The target is a probable bacterial endonuclease 4, from a family of DNA repair enzymes. Its site is built mostly of loops, mixing exposed backbone and hydrophobic patches with several basic side chains.

Target sequence: MRSRLPPTPTSRLLGAHVSAGQTNRFGIDRIRELGINCAQIFGTNKVQWKPRAYREEQVASFRSARAAAGVTPIFSHGIYLINLGARTANPDVYEKSVQALAAGLEICDLLGLEGLIFHLGSNYGQGISGVLHSVVAGLTRARDLAECEVPLVLENSAGSERVTGGRFTDFEAIITELHGDPRIQICIDTAHAFASGYDLARPDGTERLVAEIDAAIGFERVSTIHLNDSKVECGGALDRHANLGEGHIGYRGLAQVLGHPKIKSLPCIMETPGFDGNGPDRGNVEIMRSLAGELDVEPEILARRARQRASYRRRRAELTGRRKASTSRGGAAGRRGKGVE

The starting design, a helical minibinder of 92 residues: SLDDEVRALVEKHSGDAVEALKAVFELIEEKGGPSSSSPLEIFVDYGVLAAQLVDDPELREAAEKYIAAQRNDSPDRDAARDALILAFHERI

Backbone model:
């Protein structure tokens, strides 16, 4: 809430996806309000091929606001239409995907962002071997078009056999064909890993996941964590994020992730739905900080408080008649907009 | 609900399929996020709904092919989705 002082920033890299908004500050106000020190935004539209254009004064405003807020790293998430497996099946989708990926890299370079996180797309039911050369060619072409050093950060998928990136051996195959290019990095989404069959709720779940990643690609390739709980059970193969502790991974499983020695130094960025359904919020940030050992309050207590605040906001909105204004969003006021996912 | 919002937008722009589709996709851009559902799934699902509601026979045919491929667990379902995505964006 803007009427409160922002919380004290975390001492490790704990962050959230925030809406870039329509202002020249591109989500920095929300980052400050949440008290986080790393973030993810959509640097462009998320379901449209045409990239967002930035004027020089917008770039300067963003870089200034970011520096004043002390937020590093900031990643961009690529558009969801990218499908690098499509070269044979649909050359038009493939070409648009390569251009969108290159534009995403260019925007990251322009804004000074630390990487472009994205999903590789469909394998058409043929596994990595059926689309490997399509993917590798697309990554190479996008790199060549953008002419920058911004890392391409490949995000694991939720485990559908028809989507590339459900297994870390998919990434091993790609990196091998790219001759170990260090500009290829990995983002691990905990809800996606759980949905793919990596049981992070087990006492040894995180250690087993880290060991498998290390064996396949080397854990040093992992540059960021998407810290999400899962509404689906382990192996459920659906991408369904939950607020921290409200899913099947649970508080203990998420604390094991946050506490792992190889993860402690990485940005952990949540993409939770929020207690109001408007994306990552103060309640989830507090829970994440508690799970990371930064707050001396049980995560269950923080969650109860967050639910109480959300219930109060909904009742207050109903009393002011906000349901009649729902199409305006001024909403309201929730606002926002947002490209929160 | 988002279903209700999509239906209201199509009705508001009845007789102008292009403007109805643009309004629906702007709504999805605002509301979609990395939160509780896959943003691509949201885009496709509400795009299918919009395609069934607007007066655009070619788009409706693409949506129907996708629905059938999904229902039958067809090996062609990814190709049908690709075609549907292109059909949407050709109009907006």
């Amino acid at each position: 809430m803007r009427s409160r002082l922002p919380p004290t920033p975390t001492s490790r890299l704990l962050g959230a996806h925030v809406s870039a908004g329509q202002t020249n500050r591109f989500g920095i106000d929300r980052i400050r309000e949440l008290g986080i020190n790393c973030a993810q935004i959509f640097g462009t539209n998320k379901v449209q091929w045409k990239p967002r254009a930035y004027r020089e004064e917008q770039v300067a405003s963003f870089r200034s606001a970011r520096a004043a807020a002390g937020v590093t790293p900031i990643f961009s998430h690529g558009i969801y239409l990218i499908n690098l497996g499509a070269r044979t099946a649909n050359p038009d989708v493939y070409e648009k995907s390569v251009q969108a990926l290159a534009a995403g890299l260019e925007i990251c370079d322009l804004l000074g962002l630390e990487g472009l996180i994205f999903h590789l797309g469909s394998n058409y039911g043929q596994g990595i071997s059926g689309v490997l050369h399509s993917v590798v060619a697309g990554l190479t072409r996008a790199r060549d078009l953008a002419e920058c050093e911004v890392p391409l950060v490949l995000e694991n998928s939720a485990g559908s056999e028809r989507v590339t990136g459900g297994r870390f051996t998919d990434f091993e195959a790609i990196i091998t064909e790219l001759h170990g290019d260090p500009r290829i990095q990995i983002c691990i989404d905990t809800a996606h890993a759980f949905a793919s069959g990596y049981d992070l709720a087990r006492p040894d779940g995180t250690e087993r996941l880290v060991a498998e990643i290390d064996a396949a690609i080397g854990f040093e390739r992992v540059s960021t964590i998407h810290l999400n709980d899962s509404k689906v059970e382990c192996g459920g193969a659906l991408d369904r994020h939950a607020n921290l502790g409200e899913g099947h991974i649970g508080y203990r499983g998420l604390a094991q992730v946050l506490g792992h020695p190889k993860i402690k130094s990485l940005p952990c960025i949540m993409e939770t739905p929020g207690f109001d359904g408007n994306g990552p919020d103060r309640g989830n940030v507090e829970i994440m900080r508690s799970l990371a050992g930064e707050l001396d309050v049980e995560p269950e207590i923080l969650a109860r408080r967050a639910r109480q605040r959300a219930s109060y906001r909904r009742r207050r909105a109903e009393l002011t008649g906000r349901r009649k204004a729902s199409t305006s969003r001024g909403g309201a006021a929730g606002r926002r907009g947002k490209g929160v996912e | 609900s988002l279903d209700d919002e999509v239906r209201a937008l199509v009705e508001k722009h009845s007789g102008d399929a292009v403007e109805a589709l643009k309004a629906v996709f702007e709504l999805i851009e605002e509301k979609g996020g990395p939160s509780s559902s896959s943003p691509l799934e949201i885009f496709v699902d509400y795009g299918v709904l919009a395609a069934q509601l607007v007066d655009d026979p070619e788009l409706r045919e693409a949506a129907e092919k996708y629905i059938a491929a999904q229902r039958n667990d067809s090996p062609d379902r990814d190709a049908a989705r690709d075609a549907l995505i292109l059909a949407f964006h050709e109009r907006i």

All structures and binding effects here are computed, and would need confirming by experiment. Each mutant is made from the incumbent, the best binder so far.

## Mutant 1: positions 27 and 34

The binder mutations are Leu27 to Ile and Pro34 to Arg. Leu27, in helix 2, has no lasting target contact. Pro34, in the following loop, rests against target His17, Phe42 and Glu271, and its backbone hydrogen-bonds to His241.

This mutant's predicted binding is far weaker than the incumbent's. No reliable pose emerges, so there are no new contacts to read. A long, charged arginine probably suits proline's niche poorly, though Ile27 could contribute.

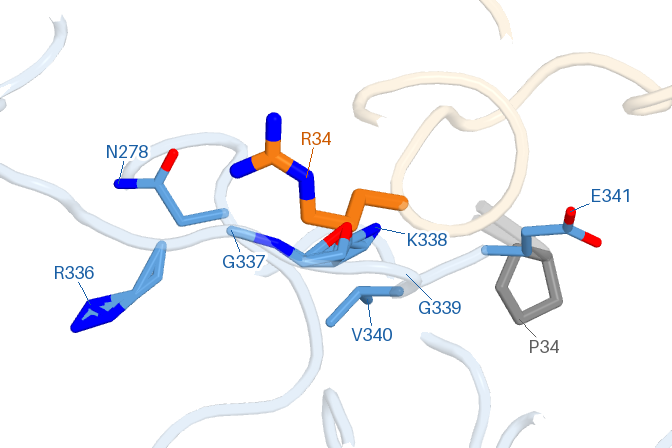
Pro34 to Arg overlaid on the earlier pose, with the old side chain gray, the new one orange, and target residues, including Asn278 and Arg336, blue. In every panel, a dashed line is a polar contact in that particular model; the text follows the consensus of the predictions, so the two can differ.

## Mutant 2: positions 41 and 81

Next come Glu41 to Asp in helix 3 and Arg81 to Tyr in helix 5. Glu41 forms a salt bridge with target Arg240, while Arg81 grazes target Ser122.

With these in place, the modelled binder appears to fall far short of the incumbent. Its placement is uncertain. The shorter aspartate may fail to reach Arg240, or the tyrosine ring may be hard to accommodate.

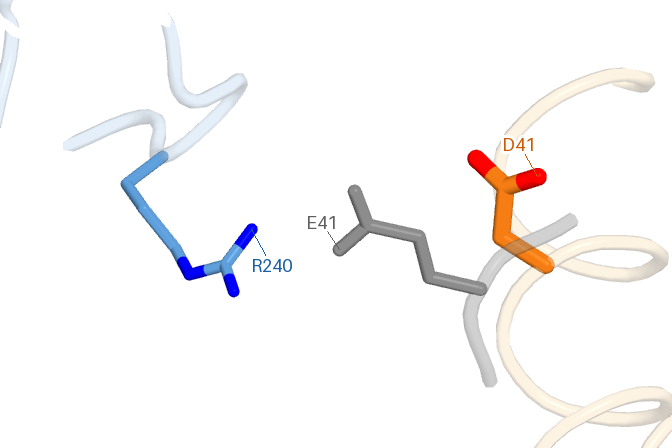
Glu41 to Asp overlaid on the earlier pose, beside target Arg240.

## Mutant 3: positions 75 and 85

This pair is Pro75 to Leu, in the loop before helix 5, and Ile85 to Val, within that helix. The Pro75 backbone hydrogen-bonds to target Arg162, and Ile85 brushes target Trp49 and Leu81.

So altered, the binder is predicted to underperform the incumbent badly, and finds no convincing pose. Losing proline may loosen the loop, while valine offers less hydrophobic surface.

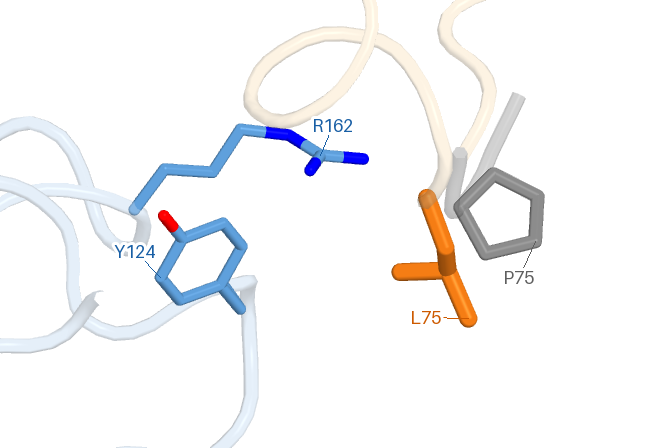
Pro75 to Leu, with target Tyr124 and Arg162.

## Mutant 4: positions 29 and 37

Here we have Glu29 to Asp in helix 2 and Ser37 to Asp in the following loop. Glu29 lies along target Asn45 through Gln48, hydrogen-bonding to that stretch's backbone. Ser37 only skims target Asp239 and Arg240.

Predicted affinity for the target improves, and this mutant becomes the incumbent. Asp29 gives up the bonds to the Val47 and Gln48 backbone, but hydrogen-bonds to target Asn45 and forms a salt bridge with Lys46. Asp37 pairs with target Lys231 and leans on Arg240, while binder Ser38 gains hydrogen bonds to Asp239 and Arg240. Matching acids to lysines plausibly explains the gain, though neither mutation is tested alone.

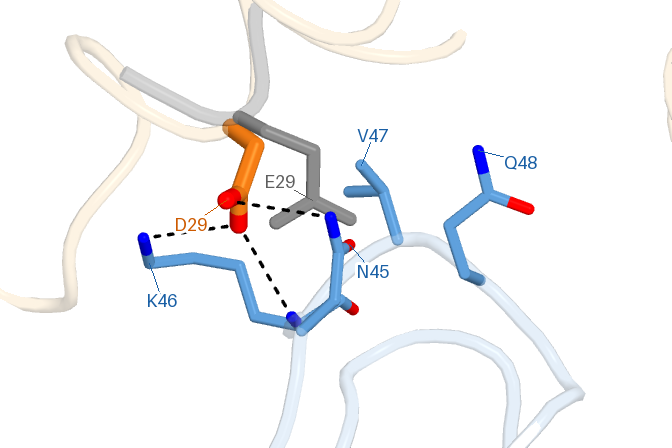
Glu29 to Asp, with target Asn45, Lys46, Val47 and Gln48.

## Mutant 5: positions 32 and 38

The same loop now takes Gly32 to Ile and Ser38 to Asp. In the incumbent, Gly32 makes only glancing contact with target Lys46 and Tyr80. Ser38 hydrogen-bonds to target Arg240 and the backbone of Asp239.

Make these mutations, and recognition of the target is expected to improve; both are carried forward. The pose shifts, with Ile32 settling against Tyr80 and bonding through its backbone to Lys46. Asp38 keeps only the backbone pairing with Asp239. Elsewhere, binder Ser35 and Asp73 pick up target Pro273 and Arg162, respectively. Covering the tyrosine ring may help, but so may the repositioning.

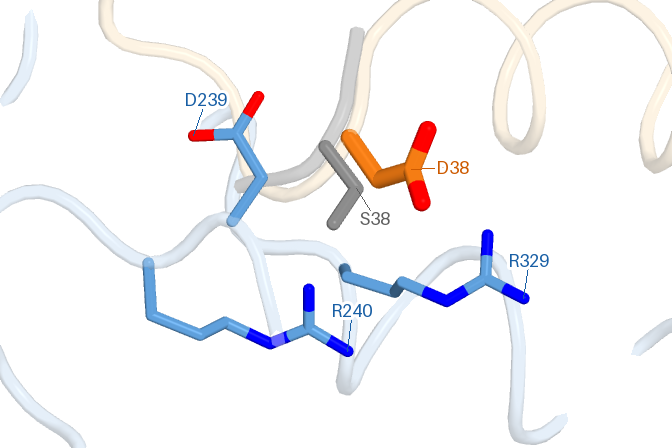
Ser38 to Asp, with target Asp239, Arg240 and Arg329.

## Mutant 6: positions 39 and 43

Helix 3 receives Pro39 to Asp and Phe43 to Arg. Pro39 sits against target Tyr80, and Phe43 against target Val47 and Leu81.

Binding of this mutant is computed to be far weaker than the incumbent's, with no dependable pose. The likely trouble is putting charges on a hydrophobic patch, where they would shed water without finding partners.

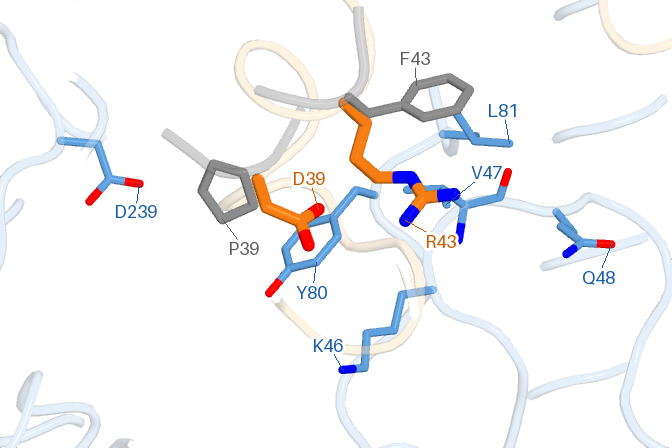
Pro39 to Asp and Phe43 to Arg overlaid on the earlier pose, with target residues including Val47, Tyr80 and Leu81.

## Mutant 7: positions 60 and 86

The mutations are Arg60 to Lys in helix 4 and Leu86 to Ile in helix 5. Arg60 has no regular target partner, whereas Leu86 meets target Asp92, Val93 and Lys96.

With both in place, the modelled binder appears to match the incumbent, which stays. Lys60 remains unengaged and Ile86 covers the same residues, suggesting that this patch tolerates different branching.

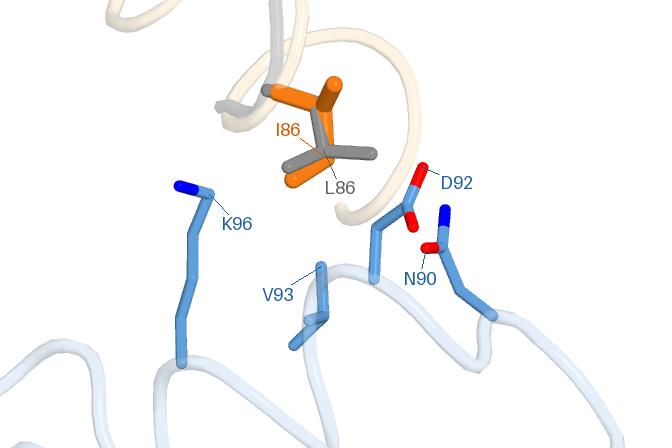
Leu86 to Ile, with target Asn90, Asp92, Val93 and Lys96.

## Mutant 8: positions 28 and 79

Ile28 to Leu in helix 2 accompanies Ala79 to Leu in helix 5. Ile28 has no persistent contact in the incumbent, and Ala79 just reaches target Tyr124.

The resulting binder equals the incumbent in predicted binding and is set aside. Leu28 stays unengaged, while Leu79 lies against target Ala89 and Tyr124. Other contacts come and go, with binder Asp29 losing target Val47, so gains and losses may cancel.

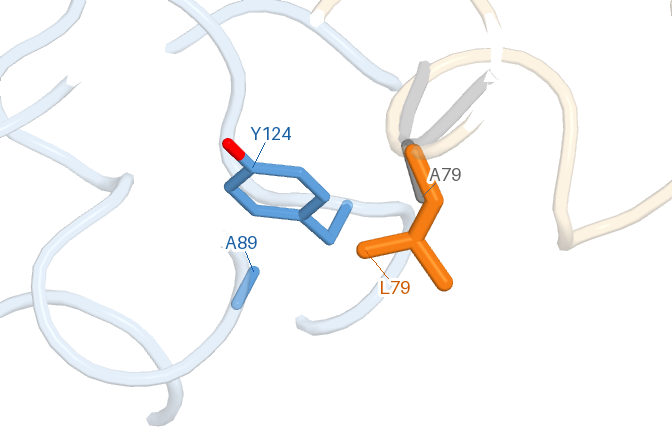
Ala79 to Leu, with target Ala89 and Tyr124.

## Mutant 9: positions 25 and 26

Helix 2 takes Phe25 to Ile and Glu26 to Asp. The old residues lightly touch target Val47 and Gln48, respectively.

Computed affinity is maintained, and the incumbent stands. Ile25 nestles against both target residues and Asp26 hydrogen-bonds to Gln48. The contacts do not explain why this brings no gain.

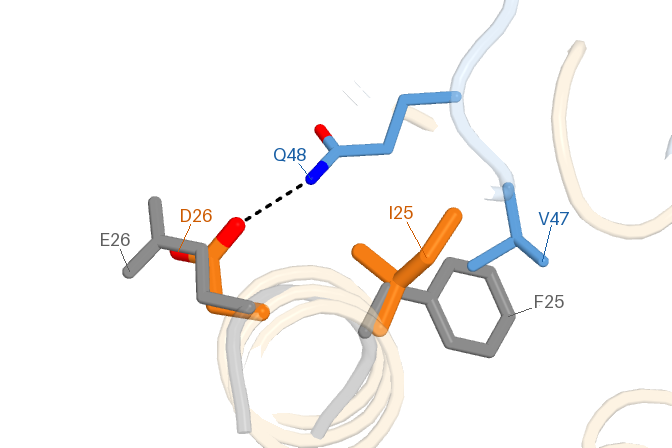
Phe25 to Ile and Glu26 to Asp, with target Val47 and Gln48.

## Mutant 10: positions 37 and 38

The loop mutations here are Asp37 to Ala and Asp38 to Phe. Asp37 bridges to target Lys231, contacts Arg240 and Arg329, and hydrogen-bonds to the latter's backbone. Asp38 pairs backbone to backbone with target Asp239.

Should both be made, recognition is predicted to deteriorate sharply. The pose moves, neither new residue holds a contact, and binder Asp29 loses its bonds to the backbone of target Lys46 and Val47, despite gaining a salt bridge to Lys46. Stripping acids from beside a basic surface probably unseats the loop, though phenylalanine's bulk may also matter.

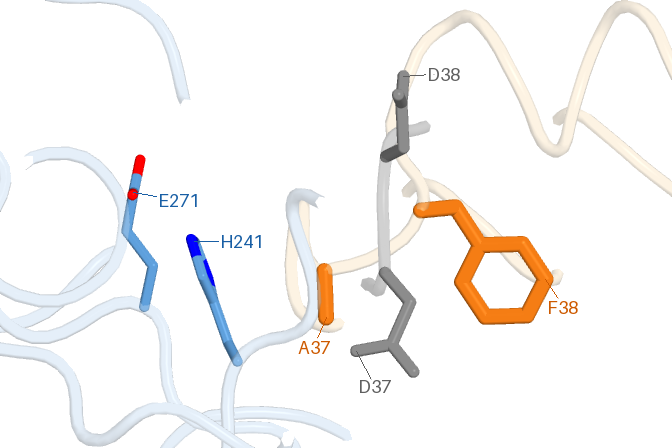
Asp37 to Ala and Asp38 to Phe, with the old binder overlaid on the new pose and target His241 and Glu271 drawn.

## Mutant 11: positions 70 and 89

Gln70 to Glu in helix 4 comes with His89 to Tyr in helix 5. Gln70 lacks a stable contact. His89 hydrogen-bonds to the backbone of target Val47 and rests on Trp49 and Leu81.

This mutant's predicted binding is on par with the incumbent's, so it is not kept. Tyr89 reproduces the histidine's contacts, as another polar ring might. Glu70 gains a salt bridge to target Arg336, perhaps offset by binder Gly33 losing its bond to target Tyr80.

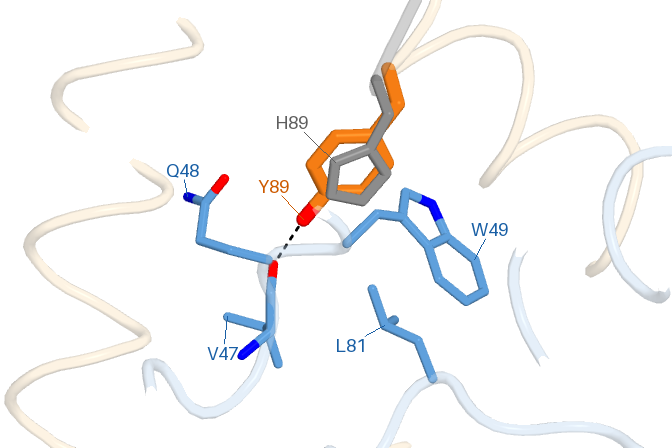
His89 to Tyr, with target Val47, Gln48, Trp49 and Leu81.

## Mutant 12: positions 45 and 85

Now Asp45 to Ser in helix 3 joins Ile85 to Val. Asp45 holds no steady partner, while Ile85 lies against target Leu81.

With this pair, the binder appears level with the incumbent in the prediction, and does not replace it. Ser45 is unengaged, and Val85 only grazes target Trp49 and Leu81. Valine's acceptability here points to Pro75 to Leu as the likelier problem in mutant 3, although the background differs.

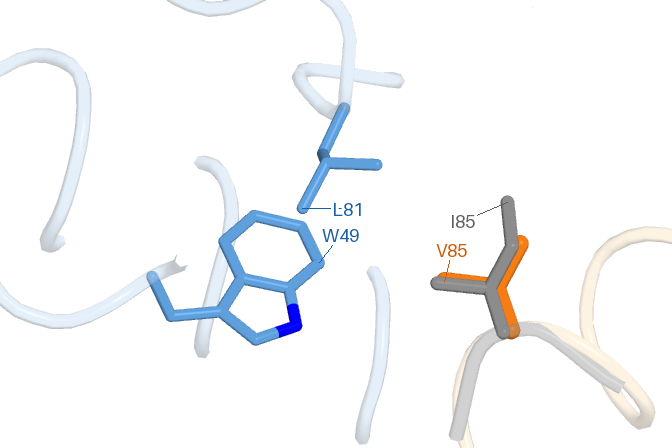
Ile85 to Val, with target Trp49 and Leu81.

## Mutant 13: positions 73 and 79

These mutations are Asp73 to Glu, in the loop before helix 5, and Ala79 to Pro. Asp73 holds target Arg162 by a salt bridge and a backbone hydrogen bond; Ala79 skims target Tyr124.

Carrying both, the binder is expected to match the incumbent, which remains. Glu73 keeps only the backbone bond, and Pro79 sits against Tyr124. The salt bridge may be dispensable, or new packing may compensate.

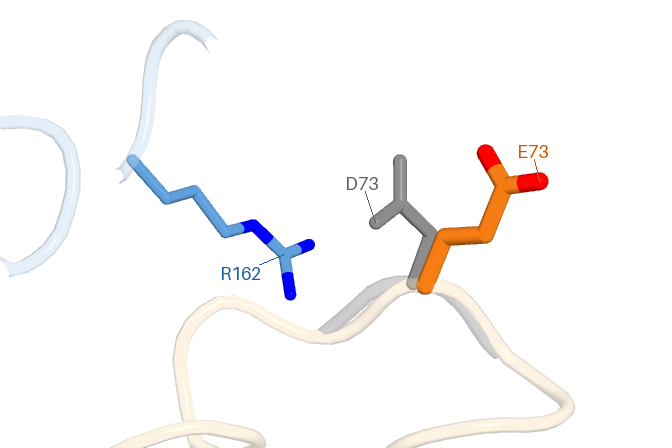
Asp73 to Glu, with target Arg162.

## Mutant 14: positions 35 and 86

Ser35 to Arg is paired with Leu86 to Met. Loop residue Ser35 touches target Thr272 and Pro273, and Leu86 covers target Asp92, Val93 and Lys96.

Predicted affinity holds about steady, and neither mutation is kept. Arg35 contacts target Pro273 and Asn278 and hydrogen-bonds to the Gly277 backbone. Met86 retains leucine's partners, again suggesting a forgiving patch.

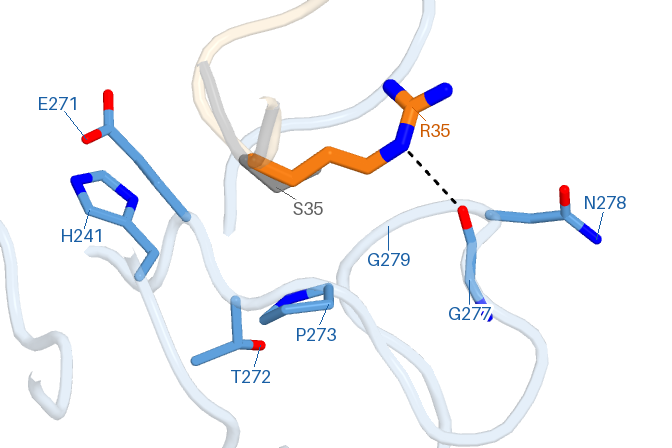
Ser35 to Arg, with target residues including Thr272, Pro273, Gly277 and Asn278.

## The overall best and what the target wants

The best design is mutant 5: SLDDEVRALVEKHSGDAVEALKAVFELIDEKIGPSSDDPLEIFVDYGVLAAQLVDDPELREAAEKYIAAQRNDSPDRDAARDALILAFHERI

It carries Glu29 to Asp, Gly32 to Ile, Ser37 to Asp and Ser38 to Asp. Its interface is confidently modelled, and its predicted binding is far better than the starting design's.

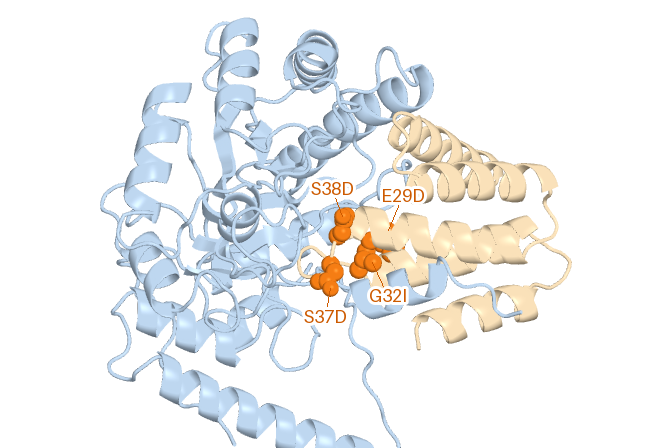
The final complex, with the target pale blue, the binder pale orange and side chains differing from the start as orange spheres.

The predictions favor aspartate at binder position 29, against target Asn45 to Val47, and at 37 and 38, near target Lys231 and Asp239. They favor nonpolar Ile32, Pro39 and Phe43 over target Val47, Tyr80 and Leu81, and compact Pro34 against target His17 and Phe42. All these preferences rest on paired mutations.

In binder helix 5, Asp78 hydrogen-bonds to target Ser122, and Asp82 to Asn83 and Tyr124, though neither aspartate is varied. Position 86 accepts leucine, isoleucine or methionine, and 89 accepts histidine or tyrosine.

The predictions disfavor charging the hydrophobic face of helix 3 or making 37 and 38 nonpolar, and suggest caution in replacing Pro34, Glu41, Pro75 or Arg81. Extra contacts from positions 25, 26, 35, 70 and 79 come with no clear predicted gain.